Designing a minibinder against a glutathione-specific gamma-glutamylcyclotransferase

The binder covered a surface of short strands and neighboring loops on a glutathione-specific gamma-glutamylcyclotransferase from Hyphomicrobiales. Aromatic rings and prolines there offered nonpolar packing, while arginines offered positive charge. All structures and binding effects here were computed rather than measured, so they remain predictions, however plausible.

Target sequence: MRQHNEDSAAGSPPEKSGSYWVFGYGSLMWDPRVPVQKMLAGTVQGWHRRFSMVKTTTWGSPEKPGLAAGLHPGGFTTGFGIKIAAKDWAEAEAALDYRERHYLRRWVTLHGQDGRLYRALTYIAHPNSGAFLPDLSLEETRRRYLTGEGTLGSTRFYIEETARQLASKGYGRTDAHALLARLAGPR

Starting binder sequence: MDIDSPESKAWAKYYLNAAAEVVEKYEKGEEISDDEVIDLKVAVKFAINNGDEKLAKKLAEVYEKAKKQ

Co-folded model of the target and the binder:
């Protein structure tokens, strides 16, 4: 009978504990900017990654708009569980909520590479946001990949680093890798 | 987003199911989190897009009541 959060619409937060988990599937994997106790690679079911969120500041600019990752319903995605000590959680959560303010909060179940389950906070794509572009063609995606540039770096770096981080944990054949292969193809 | 696309339908299915569970919690008198209140608001748009005016009204009513708590 113990299936925590199976009846919750938004995913219930975990019971109080000595630490909390965040699930990162894009730049949180290499640049979390919160106190990290541990990183743990794993998989979340029911959500898949797409590069569908417009960036006009960090990984793109108004003049050179870019793209960042978002989670969409269905499938699965691989990423990193980011463990944060309870003493750091209030400030970390506030910082992450602000950083990800154009996304929607979601508590998900992370299936860690250690074989364990963790309740993790993540930020899914906001389908009603003006930043949400789920219908970009491959050509439009390639244009932003090649030209997107912002204060933290290029869209190219963002997508390539996403794939590199996943590969470093044994996930070398992901949606990010498939997208990069398509972007390198003839056109 | 194309309202008739598989993408739009996947989002509608997800949010309408999520909202139904939040309404059930609310009607049982259970506490509704800020995240759950936001899910109700997002779901109203999907109910309207599906042409389900009765559901859209219900979700909007619960949203307005829950956000005051």
């Amino acid at each position: 009978m113990r299936q925590h959060n199976e009846d919750s619409a938004a995913g219930s937060p975990p019971e109080k504990s000595g630490s909390y988990w965040v699930f990162g599937y894009g730049s949180l994997m290499w640049d979390p900017r919160v106190p990290v106790q541990k990183m743990l690679a794993g998989t979340v079911q029911g959500w898949h990654r797409r590069f569908s969120m417009v960036k006009t500041t960090t990984w793109g600019s108004p003049e050179k708009p870019g793209l960042a990752a978002g989670l969409h319903p269905g499938g699965f995605t691989t990423g990193f569980g980011i463990k944060i000590a309870a003493k750091d959680w209030a400030e970390a959560e506030a910082a992450l909520d602000y950083r990800e303010r154009h996304y929607l909060r979601r508590w998900v179940t992370l299936h860690g590479q250690d074989g364990r389950l963790y309740r993790a906070l993540t930020y899914i794509a906001h389908p009603n946001s003006g930043a949400f572009l789920p219908d970009l063609s491959l050509e439009e995606t390639r244009r932003r990949y090649l030209t997107g540039e912002g204060t933290l770096g290029s869209t190219r770096f963002y997508i390539e680093e996403t794939a590199r981080q996943l590969a470093s944990k044994g996930y070398g054949r992901t949606d990010a890798h498939a997208l990069l292969a398509r972007l390198a193809g003839p056109r | 987003m194309d309202i008739d696309s598989p993408e739009s339908k996947a989002w509608a299915k997800y949010y309408l199911n999520a909202a139904a569970e939040v309404v059930e919690k609310y009607e049982k008198g259970e506490e509704i989190s800020d995240d759950e209140v936001i899910d109700l608001k997002v779901a109203v748009k999907f109910a309207i897009n599906n042409g389900d005016e009765k559901l859209a009204k219900k979700l909007a009513e619960v949203y307005e009541k829950a956000k005051k708590q």

The 69-residue binder met this surface with its N-terminal loop and first two helices. Each round mutated the best design so far, called the template.

Round 1 altered the binder by E7Y, E36Q and D39F, and its predicted grip was greatly loosened. E7 in helix 1 and D39 in helix 2 had formed salt bridges with target R50 and R106, respectively, while E36 only grazed target A10. No reliable pose emerged, plausibly because neutral rings could not replace the acids facing those arginines.

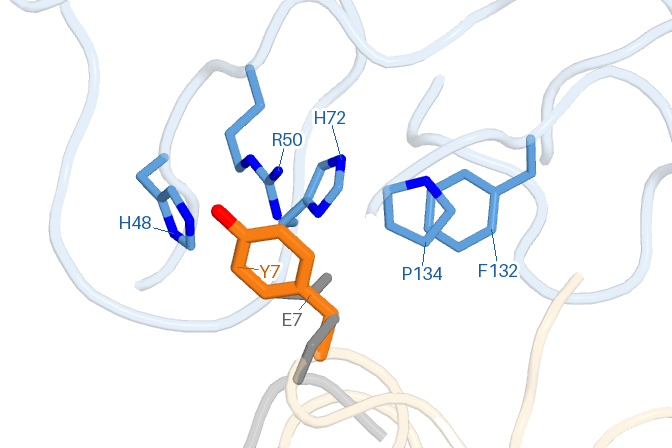
E7Y overlaid on the earlier pose near target R50 and H72, with the old side chain gray, the new one orange and target residues blue. Each close-up shows one of several predicted models, with close polar atoms joined by dashes; some don't hold up in repeat predictions, and the text doesn't count them.

In round 2, the W11F variant seemed, by prediction, to bind far less strongly than the template. W11 in helix 1 had rested against target W47, H72, P73, I124, A125, P127 and F132. The smaller phenylalanine no longer reached W47, I124 or A125, and binder Y15 lost its hydrogen bond to target R106. Those losses probably mattered in this sequence context.

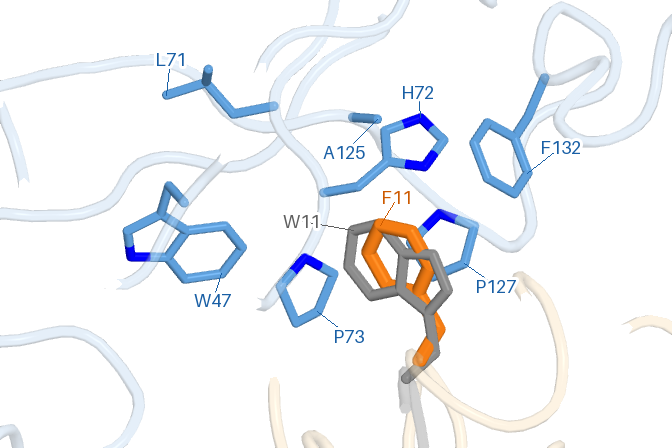
W11F among target W47, H72, P73, P127 and F132.

Round 3 tried A18Q, and all told the variant was predicted to bind more weakly. A18 in helix 1 had touched target A9, whereas the glutamine hydrogen-bonded to target D135 in a different pose. The longer side chain may have fitted the original arrangement poorly.

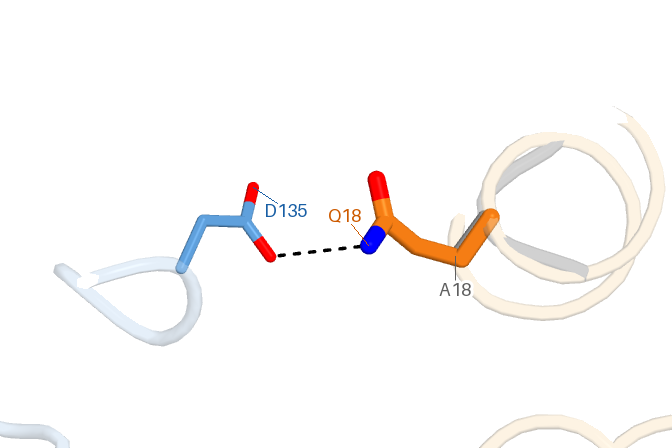
A18Q and target D135, with the old binder overlaid on the new pose.

In round 4, the variant with M1D, E7A and A18K performed worse than the template in the model. Binder M1 gave up its packing against target F132 and P134, and position 7 lost its bonds to R50 and H72. The replacements merely brushed R106 and L104 in a shifted pose. K18 gained a salt bridge with target D135, but this apparently could not offset the losses.

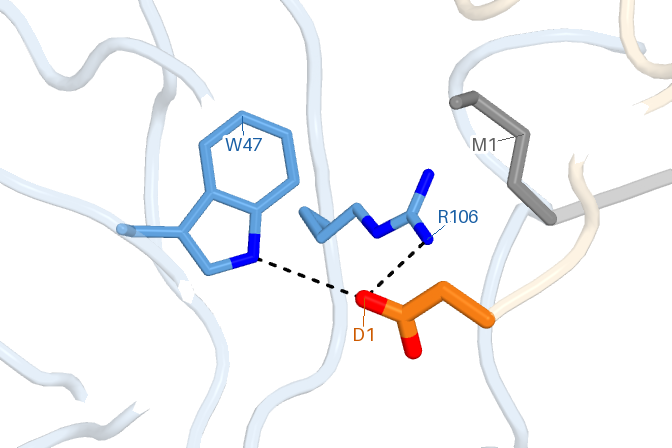
M1D with target W47 and R106, the old binder overlaid on the new pose.

Round 5 introduced I3K, W11F and N49L, and the predicted grip was tightened. F11 again lay against target H72, P73, P127 and F132. Binder S5 gained a hydrogen bond to target D135, and E7 gained one to H48 along with packing on R50, although binder K45 left target N128.

Because W11F alone had fared badly, the rescue evidently came from I3K in the opening loop, N49L in helix 2, or both. Neither position steadily touched the target before or after, so an indirect effect on the binder's shape was possible. This variant became the template, carrying all three mutations forward.

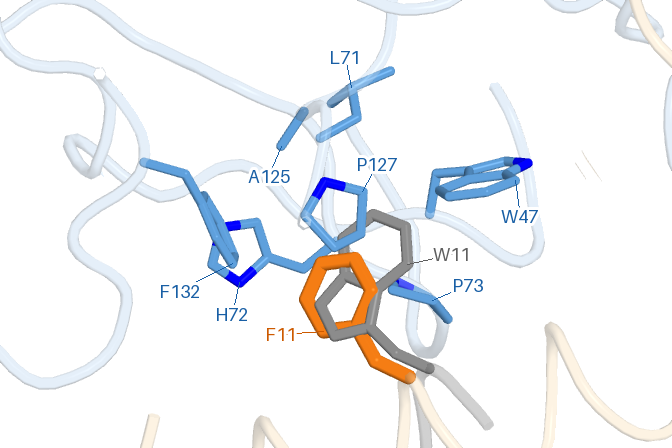
W11F beside target H72, P73, P127 and F132.

In round 6, the A10L variant appeared in the model to bind far less strongly than the template. Binder A10, in helix 1, had only skimmed target P73, and with leucine no dependable pose was found. A lightly touching alanine may have had little spare room around it.

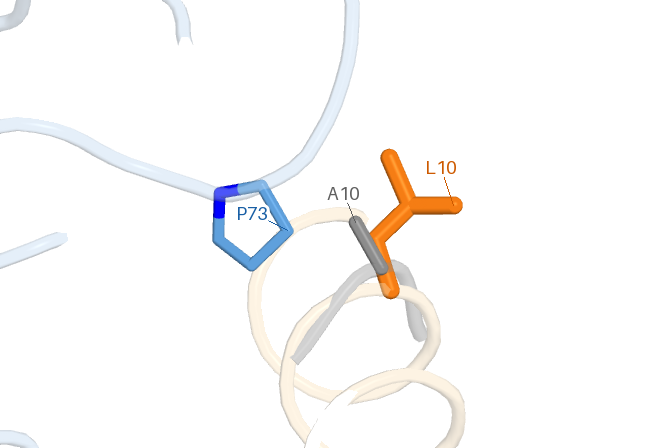
A10L overlaid on the earlier pose beside target P73.

Round 7 made M1Q, and overall the variant was expected to bind much more weakly. The polar glutamine hardly touched target F132 and P134, where methionine had nestled. Binder D2 also lost its backbone hydrogen bond to target D135, and Y14 its packing against target A9. As with M1D, the result suggested that a nonpolar side chain helped anchor the binder's end.

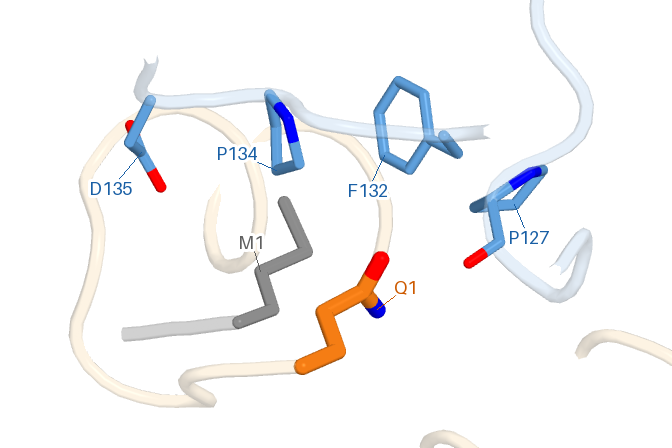
M1Q near target F132, P134 and D135.

In round 8, the combination of F11E, E21Q and D39L performed far worse than the template in the prediction, with no credible pose. It put a charge where F11 had met a largely nonpolar patch and removed the D39 salt bridge to target R106. Either could have been costly. E21 had hydrogen-bonded to the backbone of target A9, a role glutamine might in principle have filled.

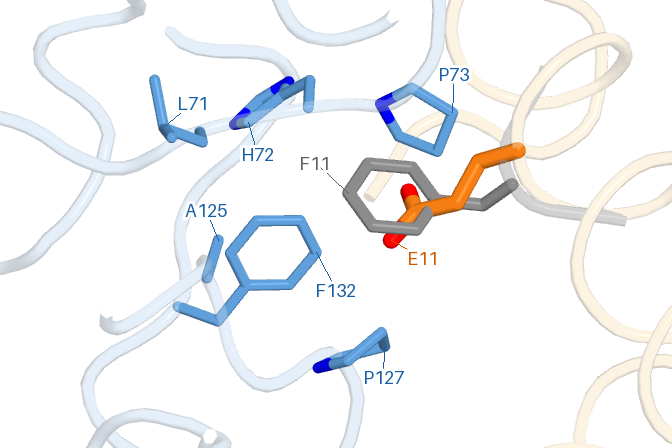
F11E overlaid on the earlier pose among target H72, P73, P127 and F132.

Round 9 changed the binder by S5F, Y15K and K41E, and its modelled grip was sharply loosened, leaving the pose uncertain. Phenylalanine could not supply the hydrogen bond from S5 to target D135. Lysine replaced the Y15 ring that had leaned on target P127, perhaps also bringing positive charge near R106. K41 had only brushed target N128, but the separate effects could not be distinguished.

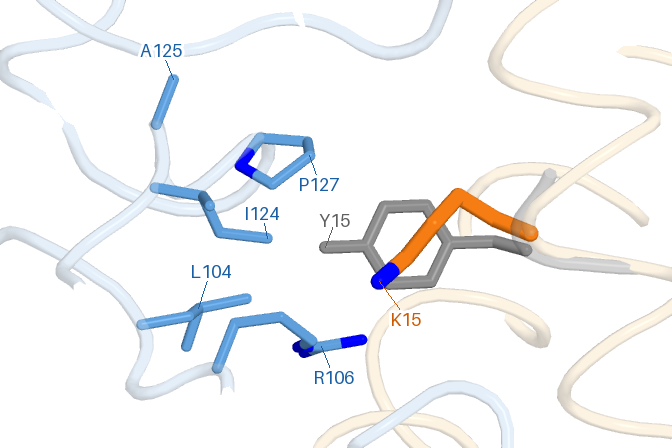
Y15K overlaid on the earlier pose near target L104, R106 and P127.

In round 10, the variant with A10E, D39P and V42A seemed, as computed, to bind far less strongly than the template. No trustworthy pose remained. Position 10 again grew beside target P73, and the valine that had touched target P127 was shortened. Proline removed the D39 salt bridge to R106 and, lacking a backbone NH, may also have bent helix 2.

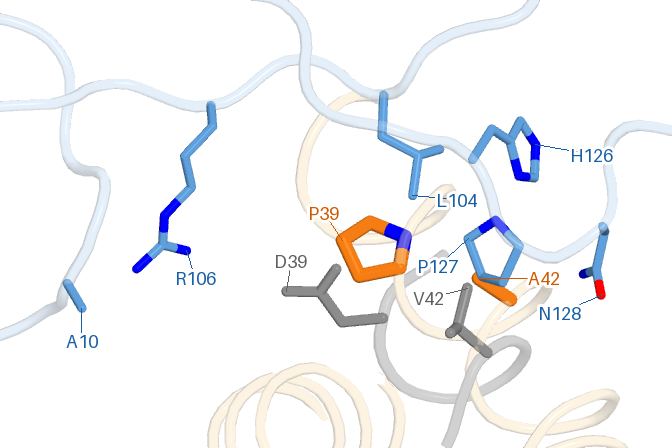
V42A and D39P near target R106 and P127.

Round 11 combined D2G, Y14L and E21P, and on balance the variant was predicted to bind much more weakly, without a settled pose. Y14 had packed against target A9, W47 and P73 while hydrogen-bonding to R106 and the A9 backbone. Leucine offered neither its ring nor its hydroxyl. Glycine might have loosened the loop where D2 held target D135, and proline both removed the E21 side chain that bonded to A9 and risked distorting helix 1.

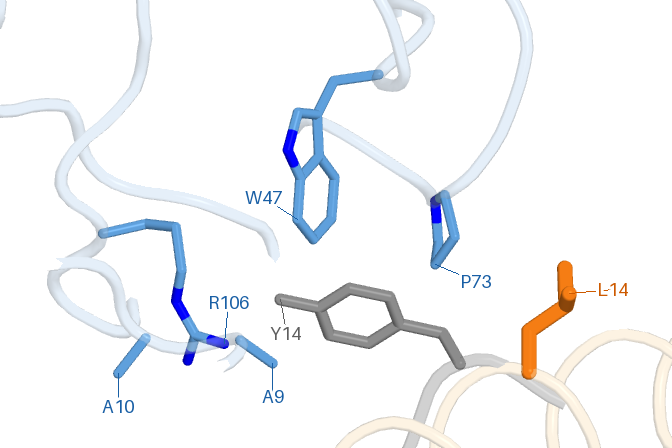
Y14L overlaid on the earlier pose among target A9, W47, P73 and R106.

In round 12, the E36V variant performed far worse than the template in the model and yielded no convincing pose. In this template, E36 touched and hydrogen-bonded to target S8. Valine could not make that side-chain bond, and its branching near the backbone suits helices poorly, so either property might have been responsible.

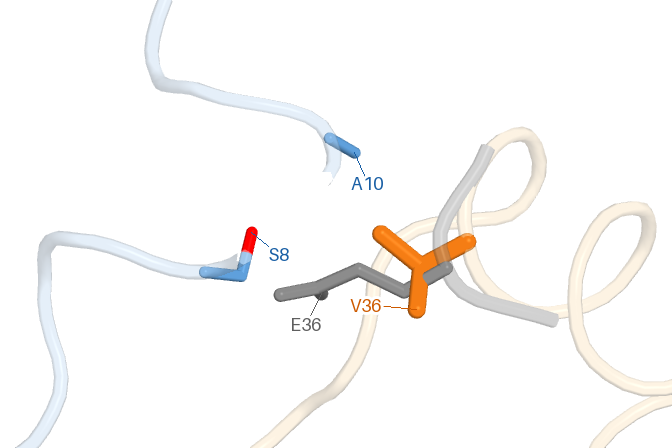
E36V overlaid on the earlier pose near target S8 and A10.

Round 13 brought E7Y, F11Y and K41Y, and the predicted grip was severely loosened. Tyrosine removed the charge with which E7 had engaged target R50, between its hydrogen bonds to H48 and H72. F11Y added a hydroxyl at the patch around target P73 and F132, and K41Y put a ring near N128. As with the earlier E7Y variant, no pose could be trusted, although neither round isolated that mutation.

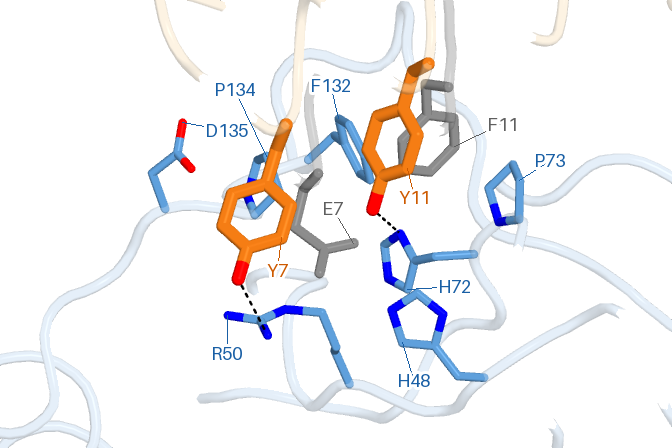
F11Y and E7Y near target H48, R50, H72, P73 and F132.

In round 14, the variant with F11I, Y14I and V42I appeared, by prediction, to bind far less strongly than the template, and its placement was unresolved. The flat rings that had flanked target P73 became branched side chains, while position 42 grew against target P127. All the replacements were hydrophobic, suggesting that shape and the Y14 hydroxyl mattered beyond simple greasiness.

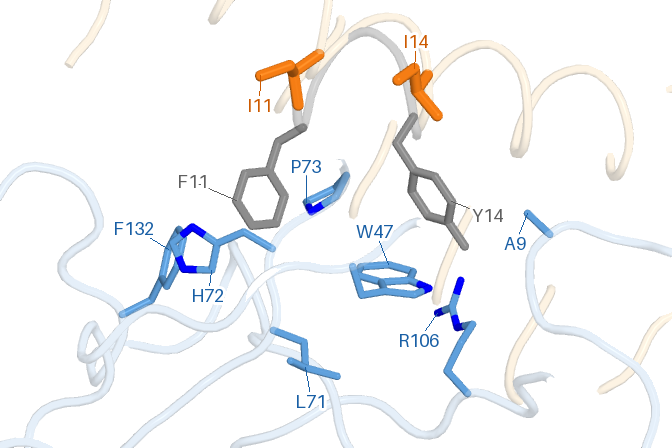
F11I and Y14I overlaid on the earlier pose near target W47, P73, R106 and F132.

Round 15 made D2K, and all told the variant was predicted to bind more strongly. Binder position 2 kept its backbone hydrogen bond to target D135, while S5 lost its bond to D135 and E7 its packing against R50. These contacts did not explain the gain. Replacing a negative charge with a positive one near an aspartate may have helped, although no salt bridge appeared. D2K was retained.

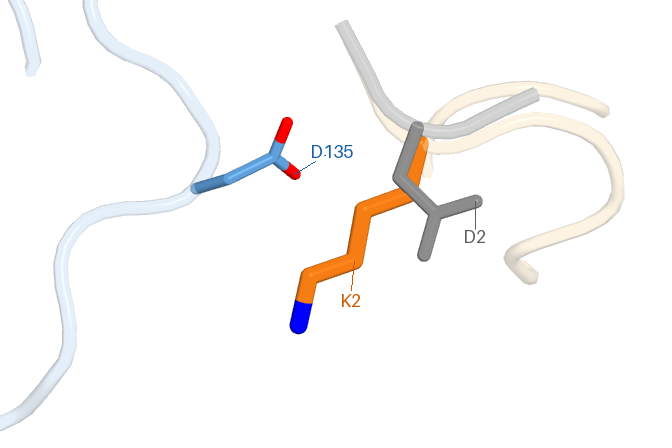
D2K beside target D135.

The best design overall thus carried D2K, I3K, W11F and N49L. It was predicted to bind far better than the starting binder, with a confidently modelled interface.

Final binder sequence: MKKDSPESKAFAKYYLNAAAEVVEKYEKGEEISDDEVIDLKVAVKFAILNGDEKLAKKLAEVYEKAKKQ

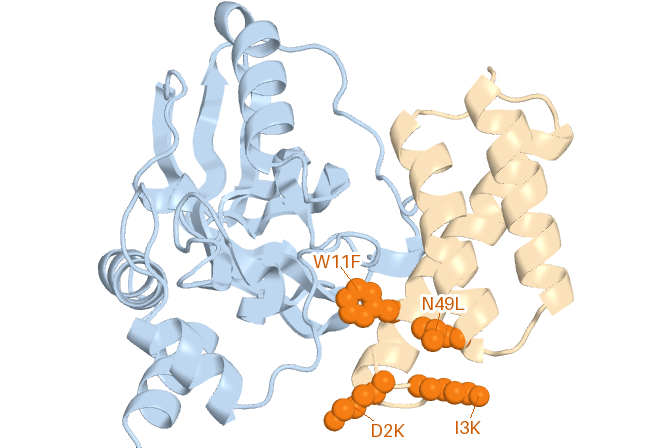
The final complex, with the target pale blue, the binder pale orange and side chains that differ from the start shown as orange spheres.

For this target, the predictions favored an aromatic center on binder helix 1: F11 against target H72, P73, P127 and F132, Y14 against W47 and P73 with a hydrogen bond to R106, and Y15 against L104 and P127. Phenylalanine at position 11 was favored only in the company of K3 and L49. Binder V42 and F46 added nonpolar packing on P127, and M1 covered F132 and P134.

Around this center, the favored designs kept acids facing the target's arginines, with binder E7 at R50, D35 at R105 and D39 at R106. They also kept glutamate at position 36, and lysine was preferred to aspartate at position 2, near target D135. The predictions argued against polar replacements for M1, valine at position 36 and larger side chains at binder A10 or A18. More tentatively, since those mutations came in groups, they disfavored removing the acids or aromatic rings and placing prolines in the helices.